The target is the repressor LexA from Enterobacteriaceae, modeled with this sequence: METIKKLTARQQEVLDLVADYIADHGFPPTIYELSGLMGCRSPNAANDHLRALQRKGAITITPGVSRGITITGQSVEDEAIALIRALLNGDDQARENAIAFLEMRGVEL

The starting design is an 89-residue minibinder: MSESERNAARIQRALDELVSRHRSGDPLRSPEEATEAPRELFGDGEISERRFELYSEAFRLVFELAKSGDEETLRLAKLVFGALIRALA

Co-folded model of the target and the binder:
């Protein structure tokens, strides 16, 4: 089981930039877009930060996909919050969706 | 037990206690105290502000369900919350 290690302040800042971009656009930034957000002169610097985040388990980078950055647990986080909110609101299929989410994660009952 | 697993267990216990007290007719004195529980459980810099916001929102939603939701709906919400904290731990 992967353990997320404590991030440095700079690493947390980079992770927050990726998370904010996803929240605003619905998809992750490219490395070029991230380098611009970080104020870096080169995508290599952004890539080095991304590799560090991946080594610490904060992200996963899908090879061959230009927008392949996935924040570890963020899609799970957003889905879980949305499911709990749907349960509170009484949305159609809220219980069915929650059960499916739990079954996918091996949660019994 | 790792520090992350210990923290996950602490936040799960805090949620269970909140729900139990509310259901027994002895709710927290302030709803904001319930939503502050994640801040009280973690020291400076142990979790990011984003994780704190997510945990606080989850606490708020489950607290509202404990007030107004039926038992099955609340049970599902607590299970989803538990899966969230294990995924983040």
């Amino acid at each position: 089981m992967e353990t997320i290690k404590k991030l440095t302040a700079r690493q947390q800042e980079v992770l927050d930039l990726v998370a904010d971009y996803i929240a605003d656009h619905g998809f992750p930034p490219t490395i070029y877009e991230l380098s611009g957000l970080m104020g870096c002169r080169s995508p290599n610097a952004a890539n080095d930060h991304l590799r560090a985040l991946q080594r610490k388990g904060a992200i996963t980078i899908t090879p061959g996909v230009s927008r392949g950055i996935t924040i570890t647990g963020q899609s799970v986080e957003d889905e879980a919050i949305a499911l709990i909110r749907a349960l509170l609101n009484g949305d159609d299929q809220a219980r069915e969706n929650a059960i499916a989410f739990l079954e996918m994660r091996g949660v019994e009952l | 037990m790792s520090e992350s697993e210990r923290n996950a267990a602490r936040i799960q216990r805090a949620l269970d206690e909140l729900v139990s007290r509310h259901r027994s007719g002895d709710p927290l004195r302030s709803p904001e105290e319930a939503t502050e529980a994640p801040r009280e459980l973690f020291g400076d810099g142990e979790i990011s502000e984003r994780r704190f916001e997510l945990y606080s929102e989850a606490f708020r939603l489950v607290f509202e369900l404990a007030k107004s939701g039926d038992e099955e709906t609340l049970r599902l919400a607590k299970l989803v919350f538990g899966a969230l904290i294990r995924a983040l731990a």

The site is a mostly helical surface of LexA, where nonpolar residues including Ile81, Ile84, Leu87, Leu88, Ile99, Phe101 and Leu102 lie alongside the charged Glu77, Asp78, Arg85 and Arg95. The binder meets it mainly with helices 3 and 4. All structures and outcomes here are computed, and none is measured. Each design makes changes to the best binder so far, called the incumbent.

Following the changes of arginine 50 to histidine and phenylalanine 81 to glutamine, design 1 is predicted to bind about as well as the starting design. On helix 3, Arg50 forms a salt bridge with target Asp78, whereas His50 hydrogen-bonds to target Gln74, so one polar contact may compensate for the other. Position 81, on helix 4, only grazes target Ile84 with either side chain. The starting design remains the incumbent.

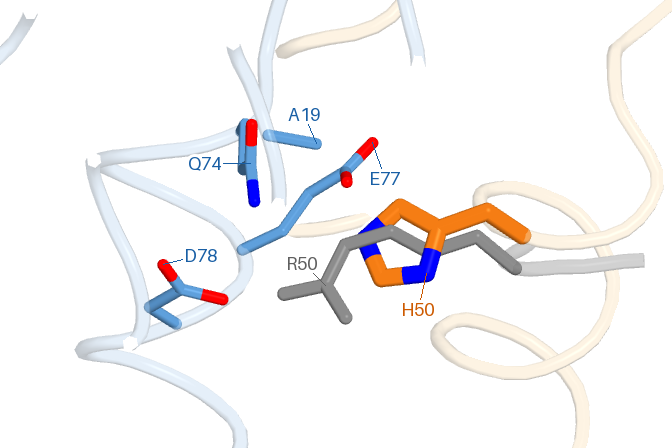
Arginine 50 to histidine is shown near target Gln74, Glu77 and Asp78, with the old side chain gray, the new one orange and target residues blue. The close-ups each come from a single predicted structure, whose polar contacts are dashed; the description keeps to bonds found in a majority of the models.

Design 2 models glutamate 3 to alanine with leucine 65 to isoleucine, and the pair appears to enhance predicted binding. Position 3, on helix 1, makes no lasting target contact, and Ile65, on helix 3, rests against target Leu87 and Leu88 as leucine does. Elsewhere, binder Leu54 replaces Glu57 against target Ile81, and binder Arg60 no longer sits near the like-charged target Arg85. Reduced repulsion may contribute, but neither change can be credited alone. This design becomes the incumbent.

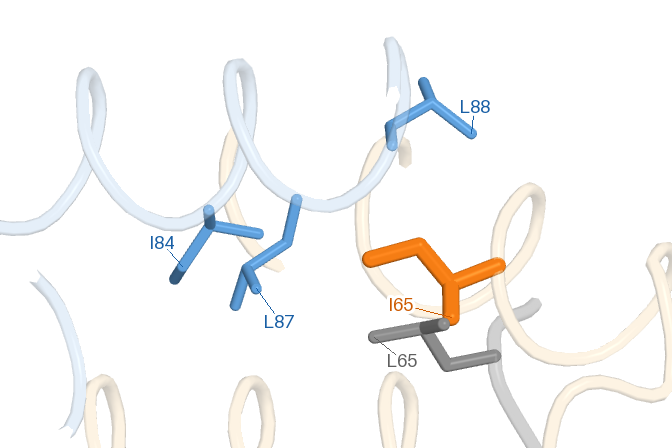
Leucine 65 to isoleucine is shown with target Ile84, Leu87 and Leu88.

In design 3, serine 48 to histidine and glutamate 64 to methionine probably leave the modeled binder holding LexA about as tightly. Loop position 48 has no persistent partner in either form. On helix 3, Met64 lies against target Leu88 just as glutamate does, suggesting that extra nonpolar character adds little there. Binder Ala87 gains contact with target Val76, but the incumbent stands.

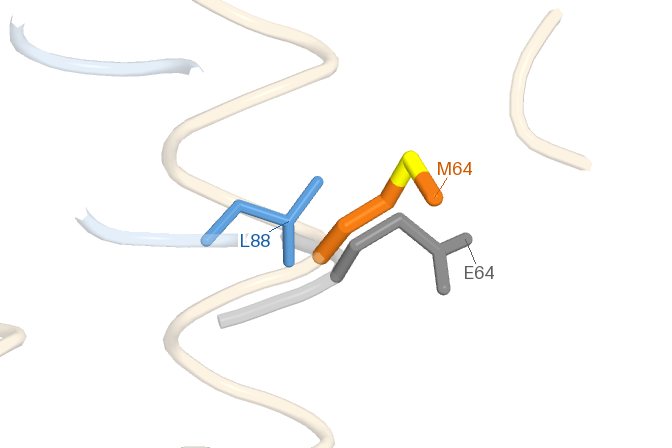
Glutamate 64 to methionine is shown beside target Leu88, with the old binder superimposed on the new pose.

For design 4, with glutamate 49 to serine, leucine 54 to methionine, glutamate 57 to tyrosine and isoleucine 65 to valine, the computed effect on binding is essentially null. All lie on helix 3, where position 49 stays out of contact. Met54 keeps target Ile81 and also reaches Glu77. Tyr57 trades a salt bridge with target Arg85 for a hydrogen bond and leans on Ile81, while the smaller Val65 keeps target Leu88 but loses Leu87. The gains and losses may cancel, and nothing is carried forward.

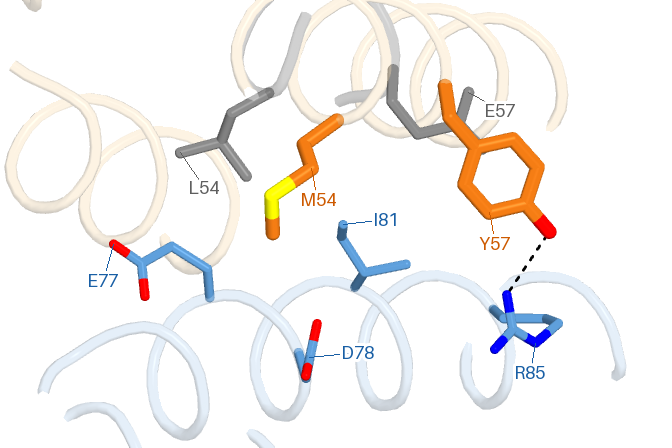
Leucine 54 to methionine and glutamate 57 to tyrosine are shown with target Glu77, Ile81 and Arg85.

Against LexA, design 5, with arginine 75 to leucine, leucine 76 to tyrosine, alanine 77 to tyrosine and leucine 88 to lysine, is predicted to perform far worse than the incumbent. In the incumbent's helix 4, Arg75 hydrogen-bonds to the backbone of target Leu109, Leu76 sits against target Arg95 and Ile99, Ala77 grazes target Ile84 and Leu87, and Leu88 meets target Glu77. The variant cannot be placed reliably and is dropped. Crowding by the tyrosines is a plausible cause, though no change is isolated.

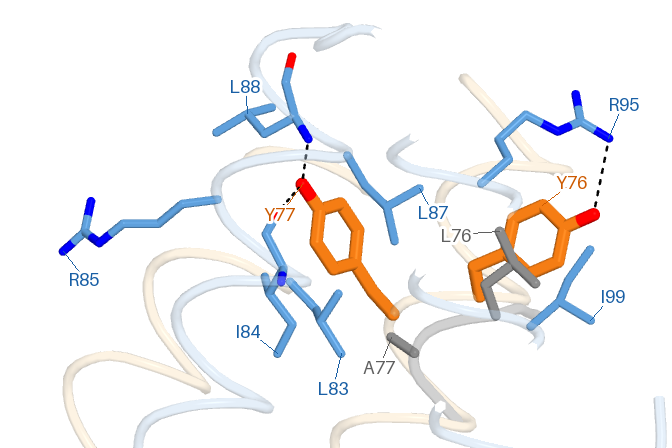
Leucine 76 to tyrosine and alanine 77 to tyrosine are shown with target Ile84, Leu87, Arg95 and Ile99.

Once arginine 50 to tyrosine and valine 80 to tryptophan are introduced, design 6 becomes a far weaker binder in the prediction. In the incumbent, Arg50 touches target Gln74, while Val80 on helix 4 nestles among target Ala80, Leu83, Ile84, Ala98, Phe101 and Leu102. Tryptophan is probably too large for this nonpolar pocket, although no trustworthy bound structure emerges to show it. The incumbent is retained.

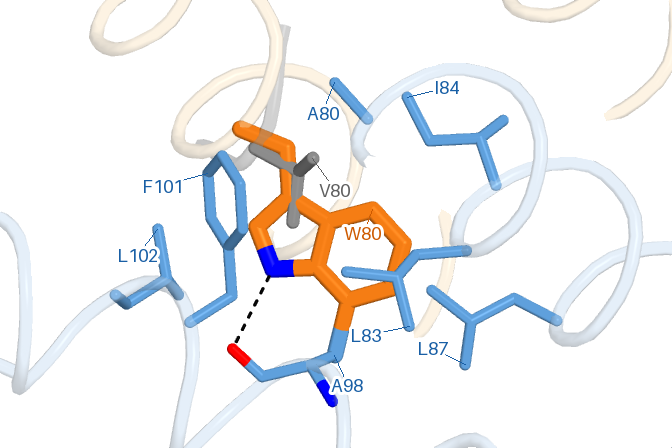
Valine 80 to tryptophan is shown among target Leu83, Ile84, Ala98, Phe101 and Leu102.

Following serine 48 to aspartate and threonine 73 to aspartate, design 7 is expected to bind about as well as the incumbent. Position 48 still lacks a steady partner. On helix 4, Asp73 keeps threonine's contact with target Leu87 and turns the hydrogen bond to target Arg95 into a salt bridge. The cost of stripping water from the new charge may offset the attraction. Neither change is kept.

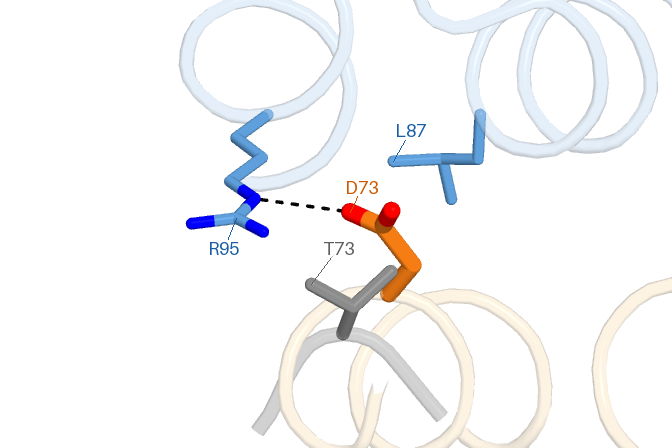
Threonine 73 to aspartate is shown with target Leu87 and Arg95.

Design 8 models isoleucine 65 to asparagine with alanine 77 to valine, and predicted binding appears unaffected. Asn65 retains target Leu88 but gives up Leu87, and binder Glu64 loses target Leu88. Meanwhile Val77 fits against target Ile84, Leu87 and Leu88, a patch that alanine scarcely reaches, and binder Phe81 settles onto target Ile84. Closer packing by helix 4 may make up for losses on helix 3. The incumbent is unchanged.

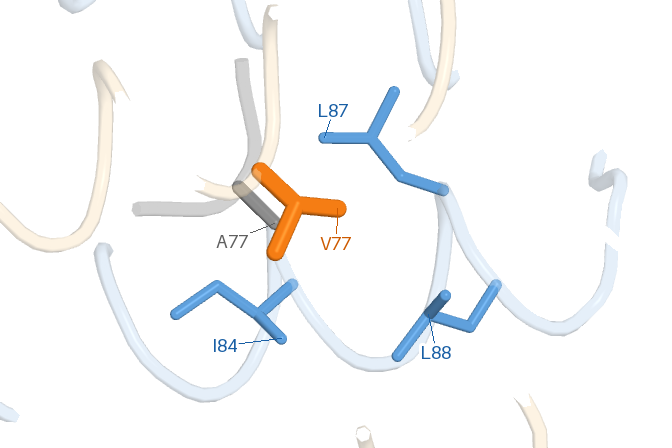
Alanine 77 to valine is shown with target Ile84, Leu87 and Leu88.

In design 9, glutamate 64 to leucine, leucine 76 to aspartate, alanine 77 to valine and arginine 86 to phenylalanine probably leave the modeled binder holding LexA far less tightly. It has no dependable binding position and is discarded. Val77 is tolerated in design 8, position 64 accepts nonpolar methionine in design 3, and Arg86 on helix 4 only brushes target Val107. Suspicion therefore falls on Asp76, which puts a short, charged group where leucine covers target Ile99 and Arg95.

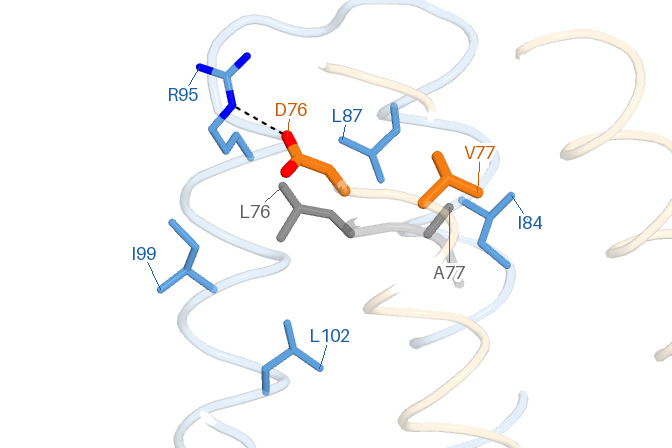
Leucine 76 to aspartate and alanine 77 to valine are shown with target Ile84, Leu87, Arg95 and Ile99.

For design 10, with glutamate 64 to leucine, leucine 76 to glutamate, alanine 77 to methionine and alanine 87 to asparagine, the computed effect on binding is strongly unfavorable. The complex is too uncertain to assign new contacts. Ala87, on helix 4, has no steady contact to lose. More plausibly, Glu76 cannot replace leucine against target Ile99, despite the positive Arg95 nearby, or Met77 crowds target Ile84 and Leu87. The incumbent stays.

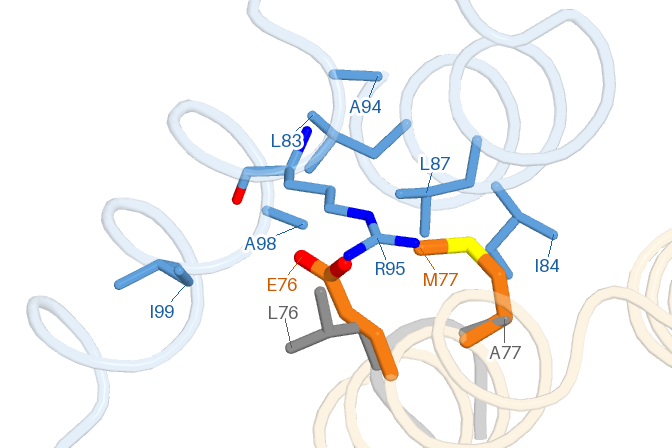
Leucine 76 to glutamate and alanine 77 to methionine are overlaid on the earlier pose, near target Ile84, Leu87, Arg95 and Ile99.

Against LexA, design 11, with aspartate 26 to arginine, glutamate 36 to arginine, phenylalanine 59 to leucine and lysine 78 to tyrosine, is predicted to perform better than the incumbent. These positions lie in a loop and on helices 2, 3 and 4, respectively. None touches the target consistently before or after, so the contacts do not explain the gain. A more positive net charge or altered internal packing might contribute. This design becomes the incumbent.

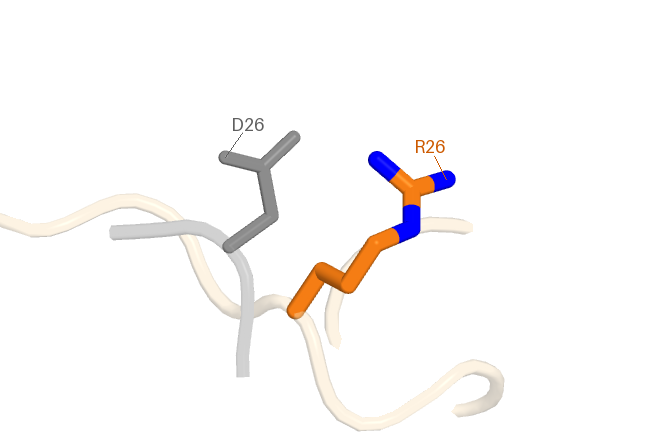
Aspartate 26 to arginine is shown, with no target residue near enough to draw.

Once leucine 54 to valine, isoleucine 65 to tyrosine, threonine 73 to valine and valine 80 to aspartate are introduced, design 12 becomes a far weaker predicted binder. No credible complex forms, and the changes are dropped. Burying Asp80 in the nonpolar pocket around target Ile84 and Phe101 is the likeliest cost. Val73 also lacks a hydroxyl for bonding to target Arg95, and the other changes may disturb Leu54's contact with target Glu77 and Ile81 and Ile65's with target Leu88.

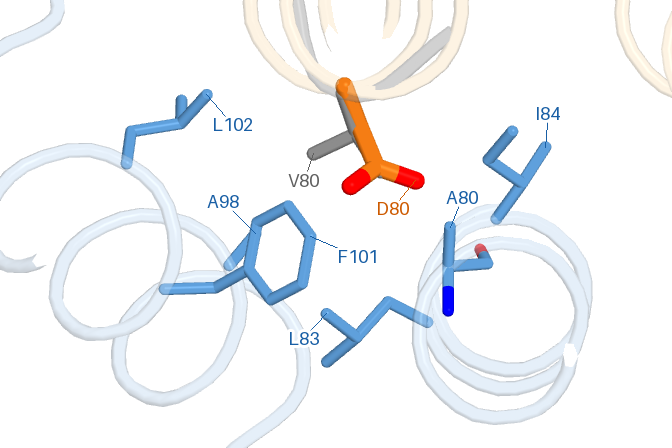
Valine 80 to aspartate is overlaid on the earlier pose, among target Leu83, Ile84, Phe101 and Leu102.

Following glutamate 64 to lysine and leucine 79 to phenylalanine, design 13 is expected to bind about as well as the incumbent. Position 64 stays against target Leu88 despite the charge reversal, consistent with a contact made through the side chain's carbon atoms. On helix 4, Phe79 keeps leucine's contact with target Leu102 and extends to target Val107 and Leu109. These loop residues may be too mobile to add much. The incumbent stands.

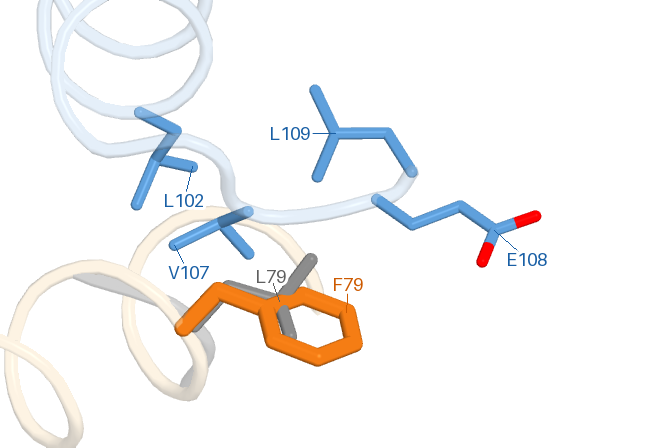
Leucine 79 to phenylalanine is shown with target Leu102, Val107 and Leu109.

Design 14 models serine 48 to aspartate, arginine 51 to glutamine, isoleucine 65 to phenylalanine and threonine 73 to valine, which together appear to impair predicted binding. In this incumbent, Ser48 touches target Asp16, while Arg51 on helix 3 forms a salt bridge with that aspartate and a hydrogen bond with target Gln12. These contacts all disappear. Val73 lies against target Leu87 and Arg95 without threonine's hydrogen bond. Phe65 keeps target Leu88, but binder Glu64 loses it, and binder Arg75 releases the backbone of target Leu109. The accumulated polar losses may explain the decline, and the design is set aside.

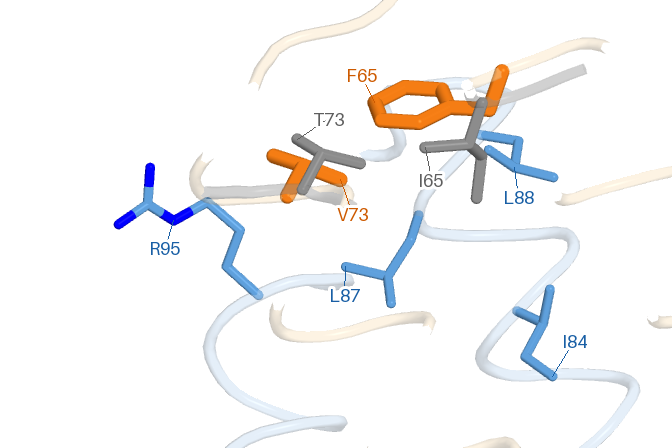
Threonine 73 to valine and isoleucine 65 to phenylalanine are shown with target Leu87, Leu88 and Arg95.

In design 15, isoleucine 65 to glutamine and leucine 79 to isoleucine probably leave the modeled binder holding LexA far less tightly. The original residues meet target Leu88 and Leu102, respectively, but the variant's placement is unresolved. Since polar Asn65 and bulky Phe79 are tolerated in other combinations, the contacts do not readily explain so large a loss. The β-branched Ile79 may fit its helix poorly, or a polar residue at 65 may need support from Val77, as in design 8. Neither change is kept.

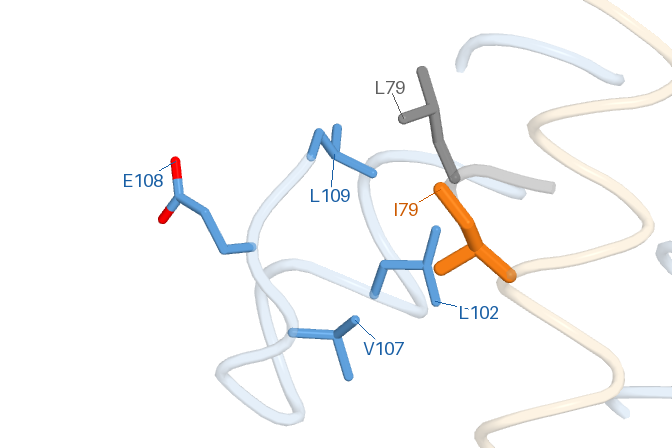
Leucine 79 to isoleucine is shown with target Leu102, Val107 and Leu109.

For design 16, with leucine 54 to methionine, alanine 77 to glutamate, valine 80 to tyrosine and alanine 83 to glutamate, the computed effect on binding is strongly unfavorable. The binder shifts, and Tyr80 lacks valine's contacts with target Ala80 and Leu102. Binder Asp70 loses its salt bridge to target Arg95, Thr73 leaves target Leu87, and Glu64 leaves target Leu88. Binder Glu77 still only skims the surface. There are gains: Met54 adds target Ala80, Arg51 pairs with target Glu77, and Glu83 on helix 4 reaches beyond target Phe101 to Leu102, Val107 and a salt bridge with Arg105. These apparently cannot offset a poorer central fit, and the incumbent stays.

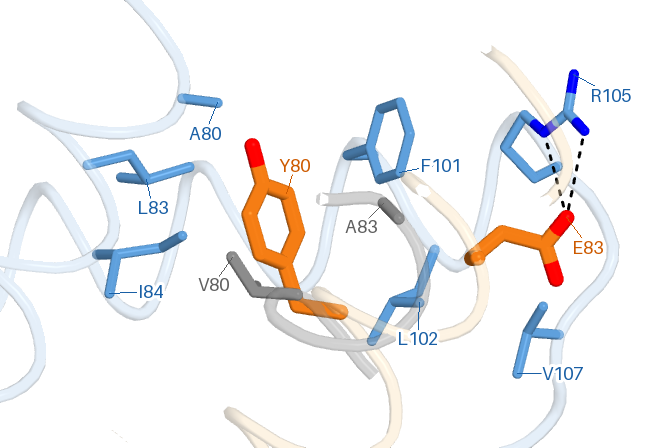
Valine 80 to tyrosine and alanine 83 to glutamate are shown with target Ile84, Phe101, Leu102 and Arg105.

Against LexA, design 17, with glutamate 64 to aspartate and glutamate 72 to aspartate, is predicted to perform on par with the incumbent. Both changes shorten a side chain while preserving its charge. Asp64 still meets target Leu88, whereas Asp72 on helix 4 hardly reaches target Arg95, on which glutamate rests. The extra length seems to matter little, and neither change is adopted.

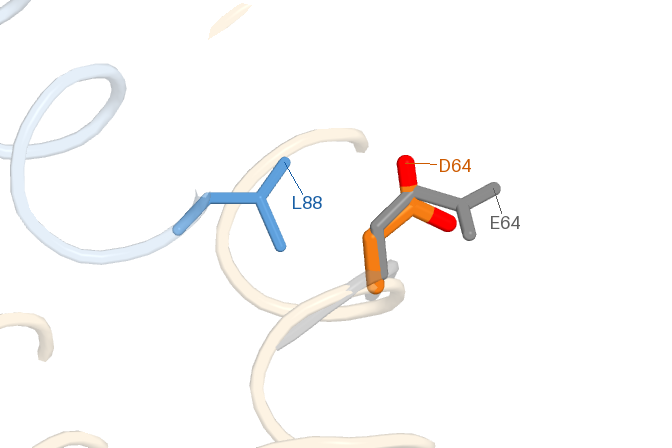
Glutamate 64 to aspartate is shown beside target Leu88.

The best overall is design 11, which is predicted to bind far better than the start. It carries Ala3 and Ile65 from design 2, together with Arg26, Arg36, Leu59 and Tyr78.

Its sequence is: MSASERNAARIQRALDELVSRHRSGRPLRSPEEATRAPRELFGDGEISERRFELYSEALRLVFEIAKSGDEETLRLAYLVFGALIRALA

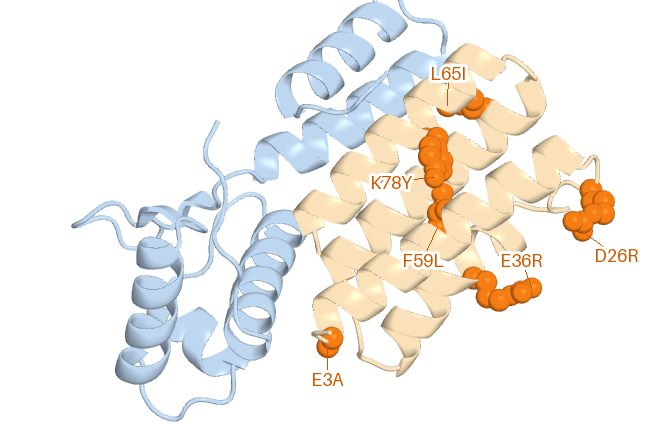
The final complex is shown with the target pale blue, the binder pale orange and the side chains that differ from the start as orange spheres.

The predictions favor a binder that covers LexA's nonpolar patch with modestly sized hydrophobic side chains. On helix 4, they favor a compact Val80 in the pocket around target Ile84, Phe101 and Leu102, with Leu76 against target Ile99 and leucine or phenylalanine at 79. Every design with a charged or aromatic residue at 76 or 80 fares far worse, as does the one with Ile79, although always alongside other changes. At 77, alanine or valine is accommodated, while larger residues appear only in much poorer designs. On helix 3, Leu54, Leu61 and Ile65 cover target Ile81, Ile84 and Leu88, and position 64 accepts varied chemistry.

Around this core, the predictions favor retaining complementary polar partners: Arg50 for target Glu77 and Asp78, Arg51 for target Gln12 and Asp16, Glu57 for target Arg85, Asp70 and Thr73 for target Arg95, and Arg75 for the backbone of target Leu109. Extra contacts alone do not reliably improve predicted binding. The computed gains come from designs that preserve the core and change the binder conservatively or away from the interface.